The target is a bacterial SGNH hydrolase-type esterase domain-containing protein, possibly a single domain of it: MQQITLIGDSIRRGYENFVHDLLAGRVGMVNPEVNGGTSANVLAHLDPWVMAIRPDIVQVNCGLHDISKPFGEDVAAVPLEDYAKNVRSILTRLKTETDAIVIWAATTPVNQAWHNENKSFDRFEKDVVAYNEVASGIARELDIPINDLFAVVSEAGRDTLLVDDGVHFTPAGYELLGRAVATYLESVLDRL

The starting design is a 64-residue minibinder: VNKEKMKEFGRRLWKIAQRLAGMEYEEMLKEFRKEAEELIKEFGDDVDSEKYYKDSKEYIEETF

Predicted complex (target, then binder):
């Protein structure tokens, strides 16, 4: 039975049970029991979260924690240049130190106005786009397939799927994401 | 509630959260609570501290 590991933040934790249920009886799944946090945190935990688990397939995302900014200041938790270095290190280590098929999942969009109104810090849609562009470029350079969850949400209607904090999803939104991830994983499994 | 001081309160909470990131979860939550309580005293009635403290605590808890 193939083993799958999903790495990601609260968005991954929100959709992961849909993925588990849709693939029930076909795969085993071992995901971290915690939020992945920033790219720096994911990189720091690759050993316990992936290397020790030895999955056949790993899907990884990070970015939403990285882009967070204090009100009125243009300083991200992990600036873009550092994010690029971290993502390159994550993907290179996964490609070279495991036998797993590596998938990069794009970061889902935000509604920055709702976020500003309802949370104690900012996230900007332009930063989600910029960080996704950099991460996708690295993934393509390394021949790592991309599960474009940004497009999935955007094409289905971002604002119909987000809750009022501008970053998390309704149950319908998490179900949509779970179906997209499960479908992508099935396509990978069918090629094995 | 002073809007400018609310934004400054949010900025200060965010900076605390970033500095504590990477600590073991239980220790991080304990330190965040300690520092946030001091910040709430500093800002006093100028802010609706409950709103942003709750949001910042959730952000930290989501990290671990």
């Amino acid at each position: 039975m193939q083993q799958i590991t999903l790495i990601g933040d609260s968005i991954r934790r929100g959709y992961e049970n849909f993925v588990h249920d849709l693939l029930a009886g076909r795969v085993g799944m071992v995901n971290p029991e915690v939020n992945g946090g920033t790219s720096a945190n994911v990189l720091a935990h690759l050993d316990p979260w992936v290397m020790a688990i030895r999955p056949d397939i790993v899907q990884v995302n990070c970015g939403l924690h990285d882009i967070s900014k204090p009100f009125g200041e243009d300083v991200a938790a992990v600036p873009l240049e550092d994010y690029a270095k971290n993502v390159r290190s994550i993907l290179t280590r996964l490609k070279t130190e495991t036998d797993a098929i590596v998938i990069w999942a794009a970061t889902t969009p935000v509604n920055q106005a709702w976020h500003n109104e309802n949370k104690s810090f900012d996230r900007f849609e332009k930063d989600v786009v910029a960080y996704n562009e950099v991460a996708s470029g690295i993934a393509r350079e390394l021949d790592i397939p991309i599960n474009d969850l940004f497009a999935v949400v955007s094409e289905a209607g971002r604002d119909t799927l987000l809750v009022d904090d501008g970053v998390h999803f309704t149950p319908a939104g998490y179900e949509l994401l779970g179906r997209a991830v499960a479908t992508y994983l099935e396509s990978v499994l069918d090629r094995l | 509630v002073n809007k400018e001081k609310m934004k400054e309160f949010g900025r200060r909470l965010w900076k605390i959260a970033q500095r504590l990131a990477g600590m073991e979860y239980e220790e991080m939550l304990k330190e965040f609570r300690k520092e946030a309580e001091e910040l709430i005293k500093e800002f006093g009635d100028d802010v609706d501290s409950e709103k942003y403290y709750k949001d910042s605590k959730e952000y930290i808890e989501e990290t671990f």

The site consists mostly of target loops, including Ser68 to Ala77 and Lys119 to Phe121. The binder's first helix meets them through Lys7, Arg11, Trp14 and Lys15, a loop adds Tyr52 and Asp55, and its third helix reaches target Asn35 and His65. Nothing here is measured; all structures and outcomes are predictions. Each design is compared with the parent sequence, meaning the best so far.

## Design 1: positions 14 and 15

Combining p.Trp14Met and p.Lys15Asn leaves a weaker predicted binder. Binder Trp14 hydrogen-bonds to target Ser68 and lies against Ser68, Lys69, Pro70, Ala76, Ala77 and Phe121; the slimmer methionine keeps only Pro70 and Phe121. Neutral asparagine turns the salt bridge to target Glu73 into a hydrogen bond. Either loss could be responsible.

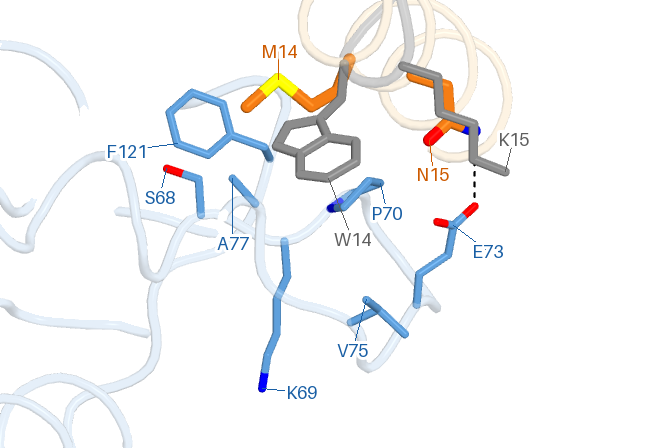
p.Trp14Met and p.Lys15Asn, with old side chains gray, new ones orange, and target residues including Pro70, Glu73 and Phe121 blue. Throughout, dashed lines are the polar contacts of just the one model drawn; only those that persist from model to model count as bonds in the text.

## Design 2: positions 7 and 55

Basically, p.Lys7Gly with p.Asp55Asn pushes predicted binding sharply downward. In the parent sequence, Lys7 rests against target Phe71, while Asp55 forms a salt bridge with target Lys119 and hydrogen-bonds to Ser120. The mutations remove a side chain and an acidic charge, but the variant cannot be placed reliably, so its contacts are unknown.

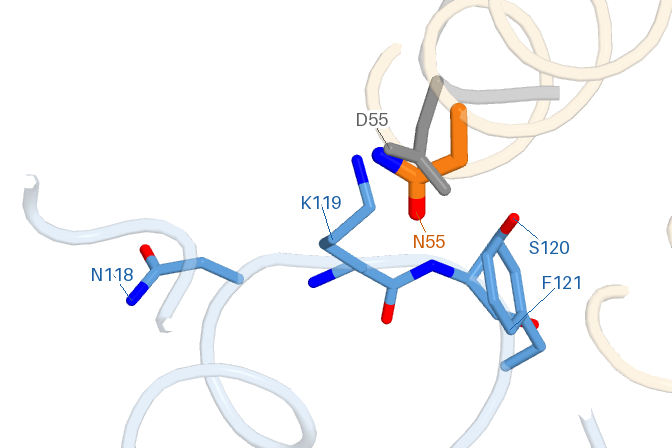
p.Asp55Asn, overlaid on the earlier pose, near target Lys119 and Ser120.

## Design 3: positions 14 and 63

Think of p.Trp14Leu plus p.Thr63Leu as a major downgrade to modelled binding. Binder Leu14 loses target Ser68, Ala76 and Ala77, and binder Asp55 loses its salt bridge to target Lys119. Binder Leu63 meets target Phe121, a contact threonine lacks, but this apparently cannot compensate.

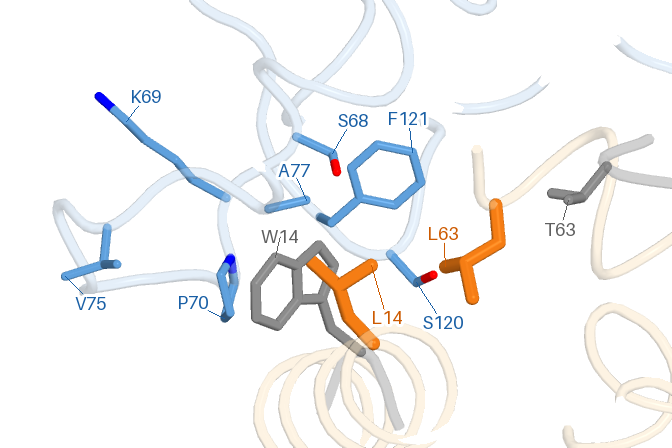
p.Trp14Leu and p.Thr63Leu with target Ser68, Pro70 and Phe121.

## Design 4: position 18

Here's the takeaway for p.Gln18Arg: predicted binding deteriorates. The binder's glutamine only grazes target Ser68 and Ala77, whereas the longer arginine settles against Ala77. Meanwhile binder Trp14 loses target Ala76, so the added contact may come at its neighbour's expense.

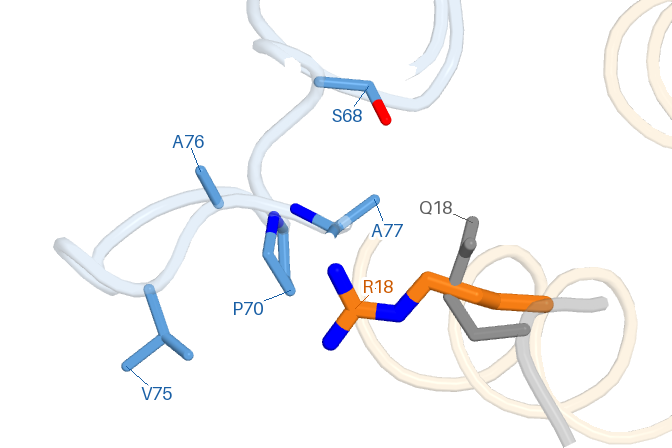
p.Gln18Arg beside target Ser68, Ala76 and Ala77.

## Design 5: positions 10 and 59

In the prediction, p.Gly10Lys with p.Tyr59Gln appears to compromise binding severely. Binder Gly10 sits just within reach of target Phe71 and Ser120, where lysine might crowd the interface. Glutamine removes the ring that binder Tyr59 lays against target His65 and Phe121. No dependable bound arrangement emerges to support either explanation.

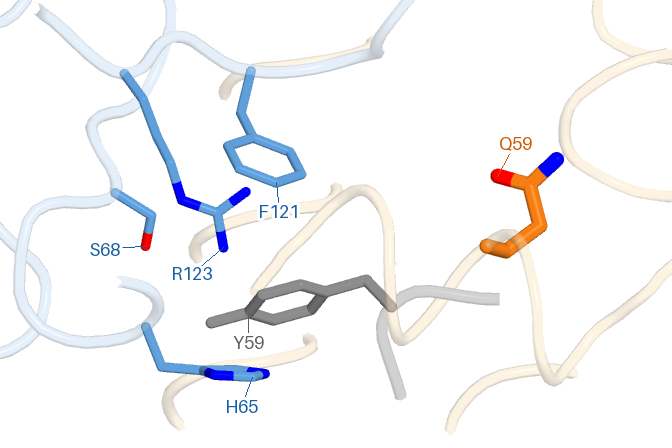
p.Tyr59Gln, overlaid on the earlier pose, near target His65 and Phe121.

## Design 6: positions 11 and 64

With p.Arg11Lys and p.Phe64Lys, the predicted grip on the target is far looser than before. Binder Arg11 lies along target Pro70, Phe71 and Glu73 and hydrogen-bonds to the Phe71 backbone. Lysine keeps the charge but lacks the flat guanidinium group. Binder Phe64 only brushes the target, yet its replacement could also matter, since the variant's placement is unresolved.

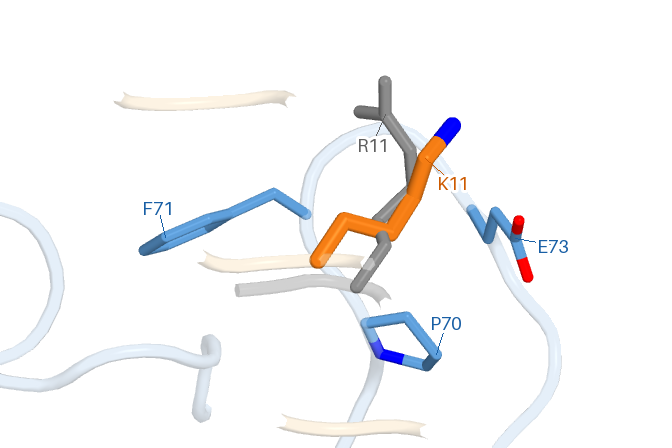
p.Arg11Lys with target Pro70, Phe71 and Glu73.

## Design 7: positions 7 and 59

Together, p.Lys7Ile and p.Tyr59Leu leave a much weaker predicted binder. Branched aliphatic groups replace the lysine beside target Phe71 and the tyrosine beside target His65 and Phe121. Hydrophobicity may be no substitute for reach and shape, though the modelled complex is too uncertain to show this.

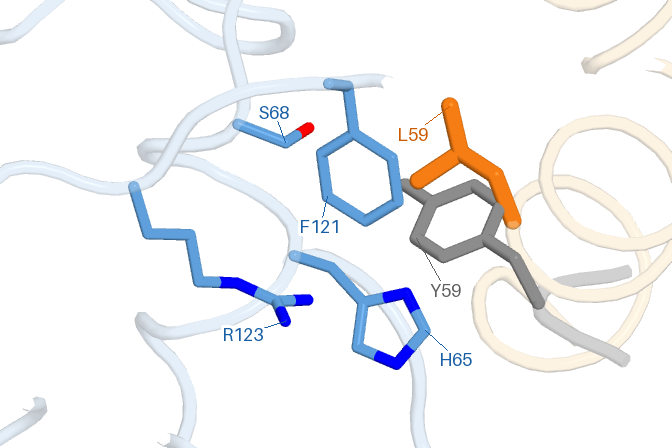
p.Tyr59Leu with target His65 and Phe121.

## Design 8: position 18

In short, p.Gln18Trp pushes computed binding downward. The large ring engages target Thr38 and Ala77, where glutamine offers little. However, binder Trp14 loses its hydrogen bond to target Ser68 and its contact with Lys69, and binder Arg11 leaves target Pro70. Bulk here seems to disturb the neighbouring fit.

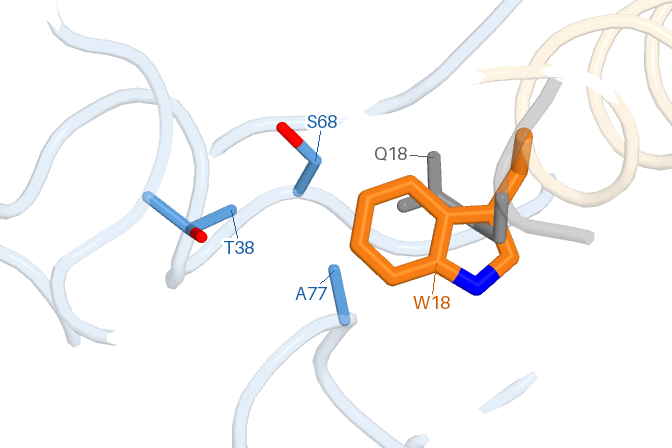
p.Gln18Trp among target Thr38, Ser68 and Ala77.

## Design 9: position 14

Consider p.Trp14Tyr a downgrade to predicted binding. Tyrosine preserves the hydrogen bond to target Ser68 and still meets Pro70 and Phe121, but gives up Lys69, Ala76 and Ala77. Binder Arg11 also loses contact with target Pro70 and Glu73. This single mutation suggests that the indole's breadth matters beyond its hydrogen bond.

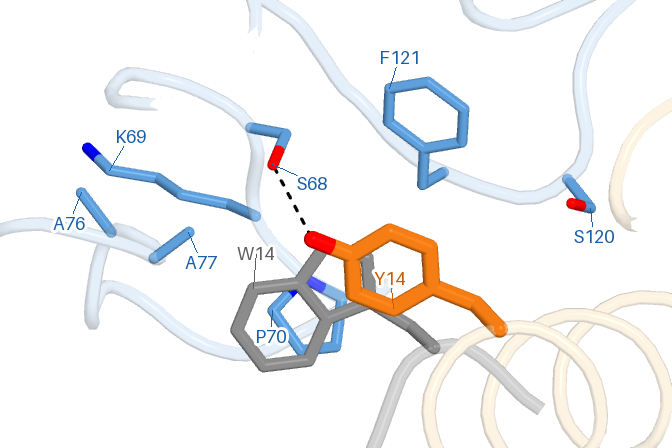
p.Trp14Tyr among target Ser68, Lys69, Pro70, Ala76, Ala77 and Phe121.

## Design 10: position 50

The takeaway for p.Glu50Lys is that predicted binding improves. Neither side chain at this binder loop position touches the target consistently, but the binder shifts. Binder Gln18 now meets target Ala77, binder Tyr52 meets target Lys119, and binder Tyr59 hydrogen-bonds to target Ser120, while binder Asp55 loses its salt bridge. The charge reversal presumably acts indirectly; the contacts do not show how. This design becomes the parent sequence.

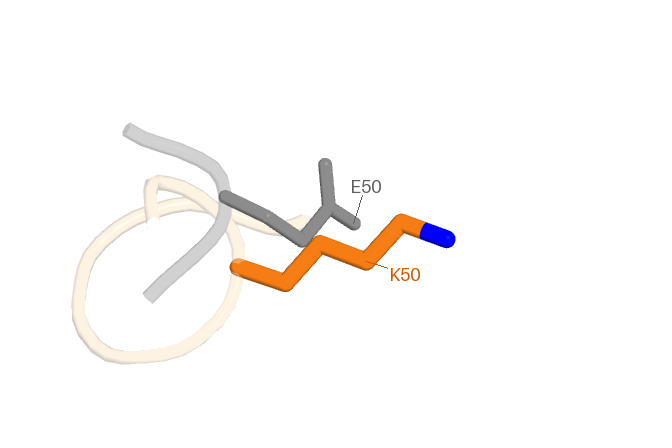
p.Glu50Lys, with no target residue near enough to draw.

## Design 11: position 25

As computed, p.Tyr25Arg appears to be neutral for binding. Neither residue at this position in the binder's second helix holds a lasting target contact, which may explain the tolerance. Binder Thr63 gains contact with target Phe121 without evident benefit, and the parent sequence keeps Tyr25.

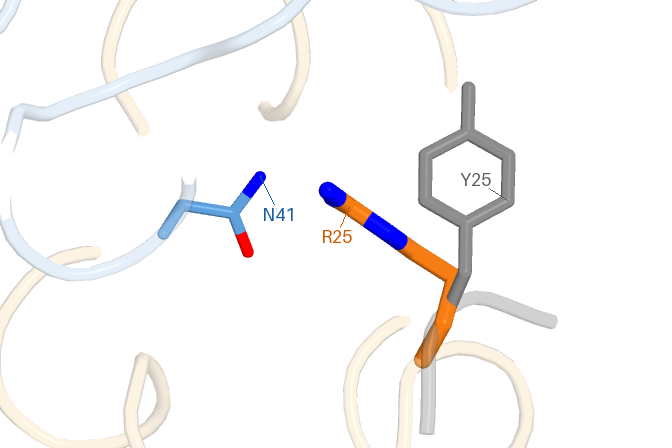
p.Tyr25Arg near target Asn41.

## Design 12: positions 61 and 63

With p.Glu61Leu and p.Thr63Phe, the modelled grip is tighter than before. Binder Leu61 retains little contact, giving up glutamate's salt bridge to target Arg13 and backbone hydrogen bonds to target Asn35 and His65. Binder Phe63 trades a backbone hydrogen bond to target His65 for contact with target Phe121, a natural partner for an aromatic ring.

Binder Tyr25 also now rests against target Val34 and His45 and hydrogen-bonds to Asn41. These gains plausibly outweigh the polar losses, although neither mutation can take sole credit. Both enter the parent sequence.

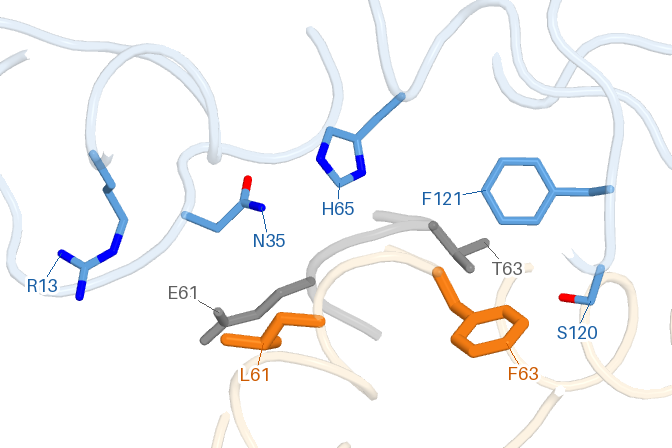
p.Glu61Leu and p.Thr63Phe with target Arg13, Asn35, His65 and Phe121.

## Design 13: positions 18 and 56

Pairing p.Gln18Arg with p.Ser56Asp leaves a stronger predicted binder, and both are carried forward. Binder position 18 touches target Ala77 before and after, and position 56 has no persistent contact in either form, so contacts do not explain the gain. Because p.Gln18Arg alone is unfavourable in design 4, the difference could lie in the aspartate or in the changed parent sequence.

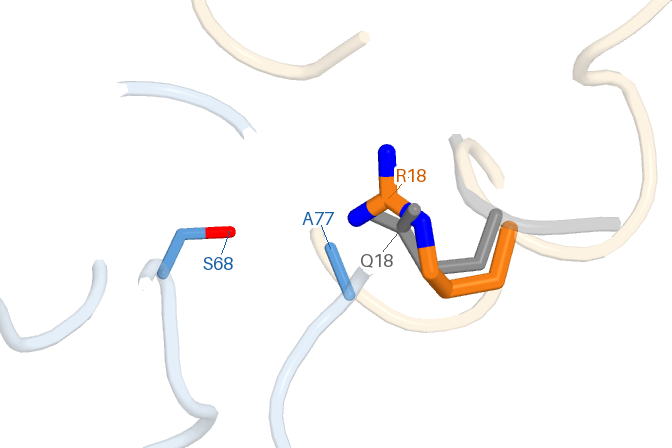
p.Gln18Arg beside target Ser68 and Ala77.

## Design 14: position 18

Basically, p.Arg18Met drives predicted binding steeply downward. Methionine still touches target Ala77, but binder Trp14 loses target Ala76, and binder Tyr25 loses target Val34 and Asn41. New polar contacts elsewhere do not appear to compensate. In this parent sequence, arginine's charge or length may help seat the whole binder.

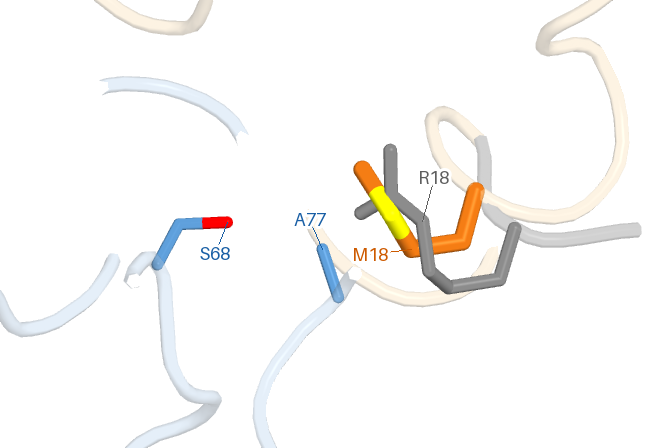
p.Arg18Met beside target Ser68 and Ala77.

## Design 15: positions 11 and 61

Think of p.Arg11Leu plus p.Leu61His as a large downgrade to expected binding. Binder Leu11 merely skims target Pro70, Phe71 and Glu73, and its side chain cannot hydrogen-bond to the Phe71 backbone. Binder Trp14 also loses its hydrogen bond to target Ser68. Position 61 is peripheral either way, making the lost arginine the likelier, though unproven, cause.

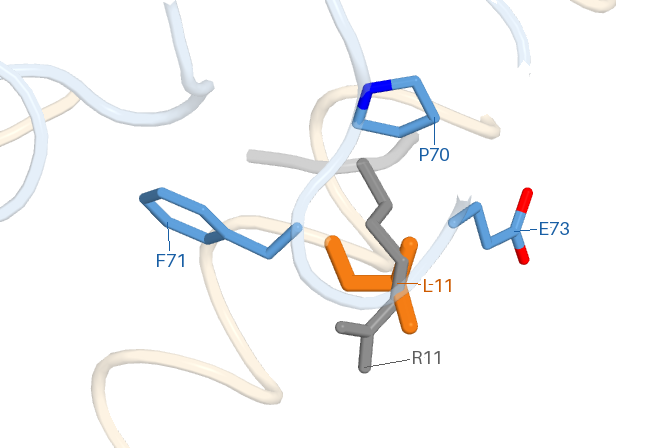
p.Arg11Leu with target Pro70, Phe71 and Glu73.

## Design 16: positions 11 and 14

Here's the takeaway for p.Arg11Lys with p.Trp14Phe: predicted binding deteriorates greatly. Binder Lys11 keeps only target Phe71, without the backbone hydrogen bond. Binder Phe14 has no side-chain donor for target Ser68 and misses Ala76 and Ala77, while binder Tyr25 disengages too. Preserving charge and aromaticity seems insufficient for this pair.

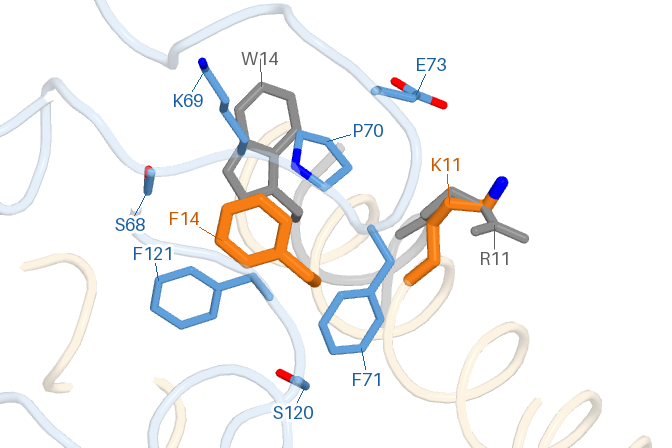
p.Trp14Phe and p.Arg11Lys with target Ser68, Pro70, Phe71, Glu73 and Phe121.

## Design 17: positions 10 and 11

In the prediction, p.Gly10Leu with p.Arg11Val appears to compromise binding heavily. Binder Leu10 gains contact with target Phe71, but the short Val11 only grazes target Pro70. Binder Lys15 and Glu62 lose their salt bridges to target Glu73 and Lys119, respectively. Added bulk, lost reach or both may be responsible.

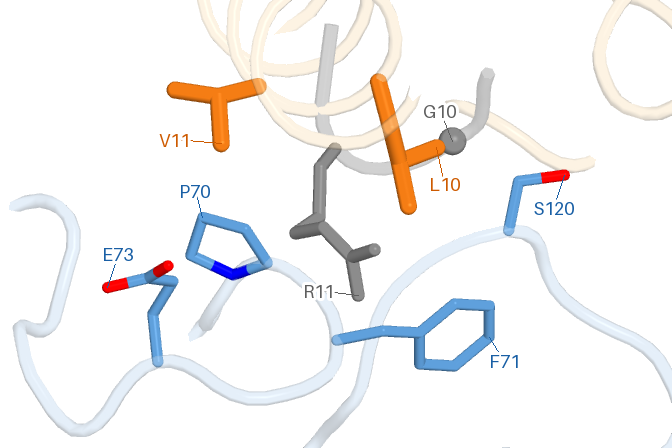
p.Arg11Val and p.Gly10Leu with target Pro70, Phe71, Glu73 and Ser120.

## The resulting binder

Design 13 is the best overall, carrying p.Gln18Arg, p.Glu50Lys, p.Ser56Asp, p.Glu61Leu and p.Thr63Phe. It is predicted to bind far better than the starting design, with a confidently modelled interface.

Its sequence is: VNKEKMKEFGRRLWKIARRLAGMEYEEMLKEFRKEAEELIKEFGDDVDSKKYYKDDKEYILEFF

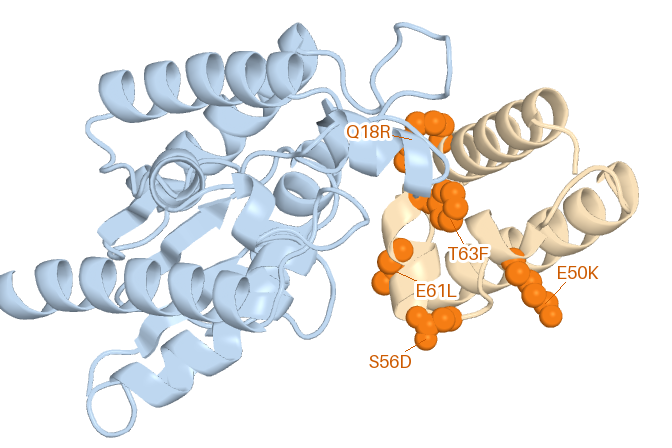
The whole final complex, with the target pale blue, the binder pale orange and side chains that differ from the start as orange spheres.

## What the predictions favor

The predictions favor a helix that presents arginine at position 11 and tryptophan at 14 to the target's Ser68 to Ala77 loop. Each combines broad contact with a hydrogen bond, to the target's Phe71 backbone and Ser68 respectively. Every design replacing either fares worse, although only Trp14 is changed alone. Around them, binder Lys7 rests on target Phe71 and binder Lys15 pairs with target Glu73. Beside target Ala77, position 18 prefers arginine to methionine in the final sequence, but arginine is not beneficial in every setting.

Aromatic side chains extend the modelled interface: binder Tyr25 at target Val34, Asn41 and His45; binder Tyr52 at target Phe71, Lys119 and Ser120; and binder Phe63 at target Ser120 and Phe121. Acidic binder Glu58 and Glu62 pair with target Arg13 and Lys119. Lysine is favored over glutamate at binder position 50 despite making no stable contact.

The predictions argue against smaller residues at binder positions 11 and 14, and against bulk at 18 that unsettles them. They also suggest caution in replacing binder Lys7, Gly10 or Tyr59, though that evidence comes only from paired mutations.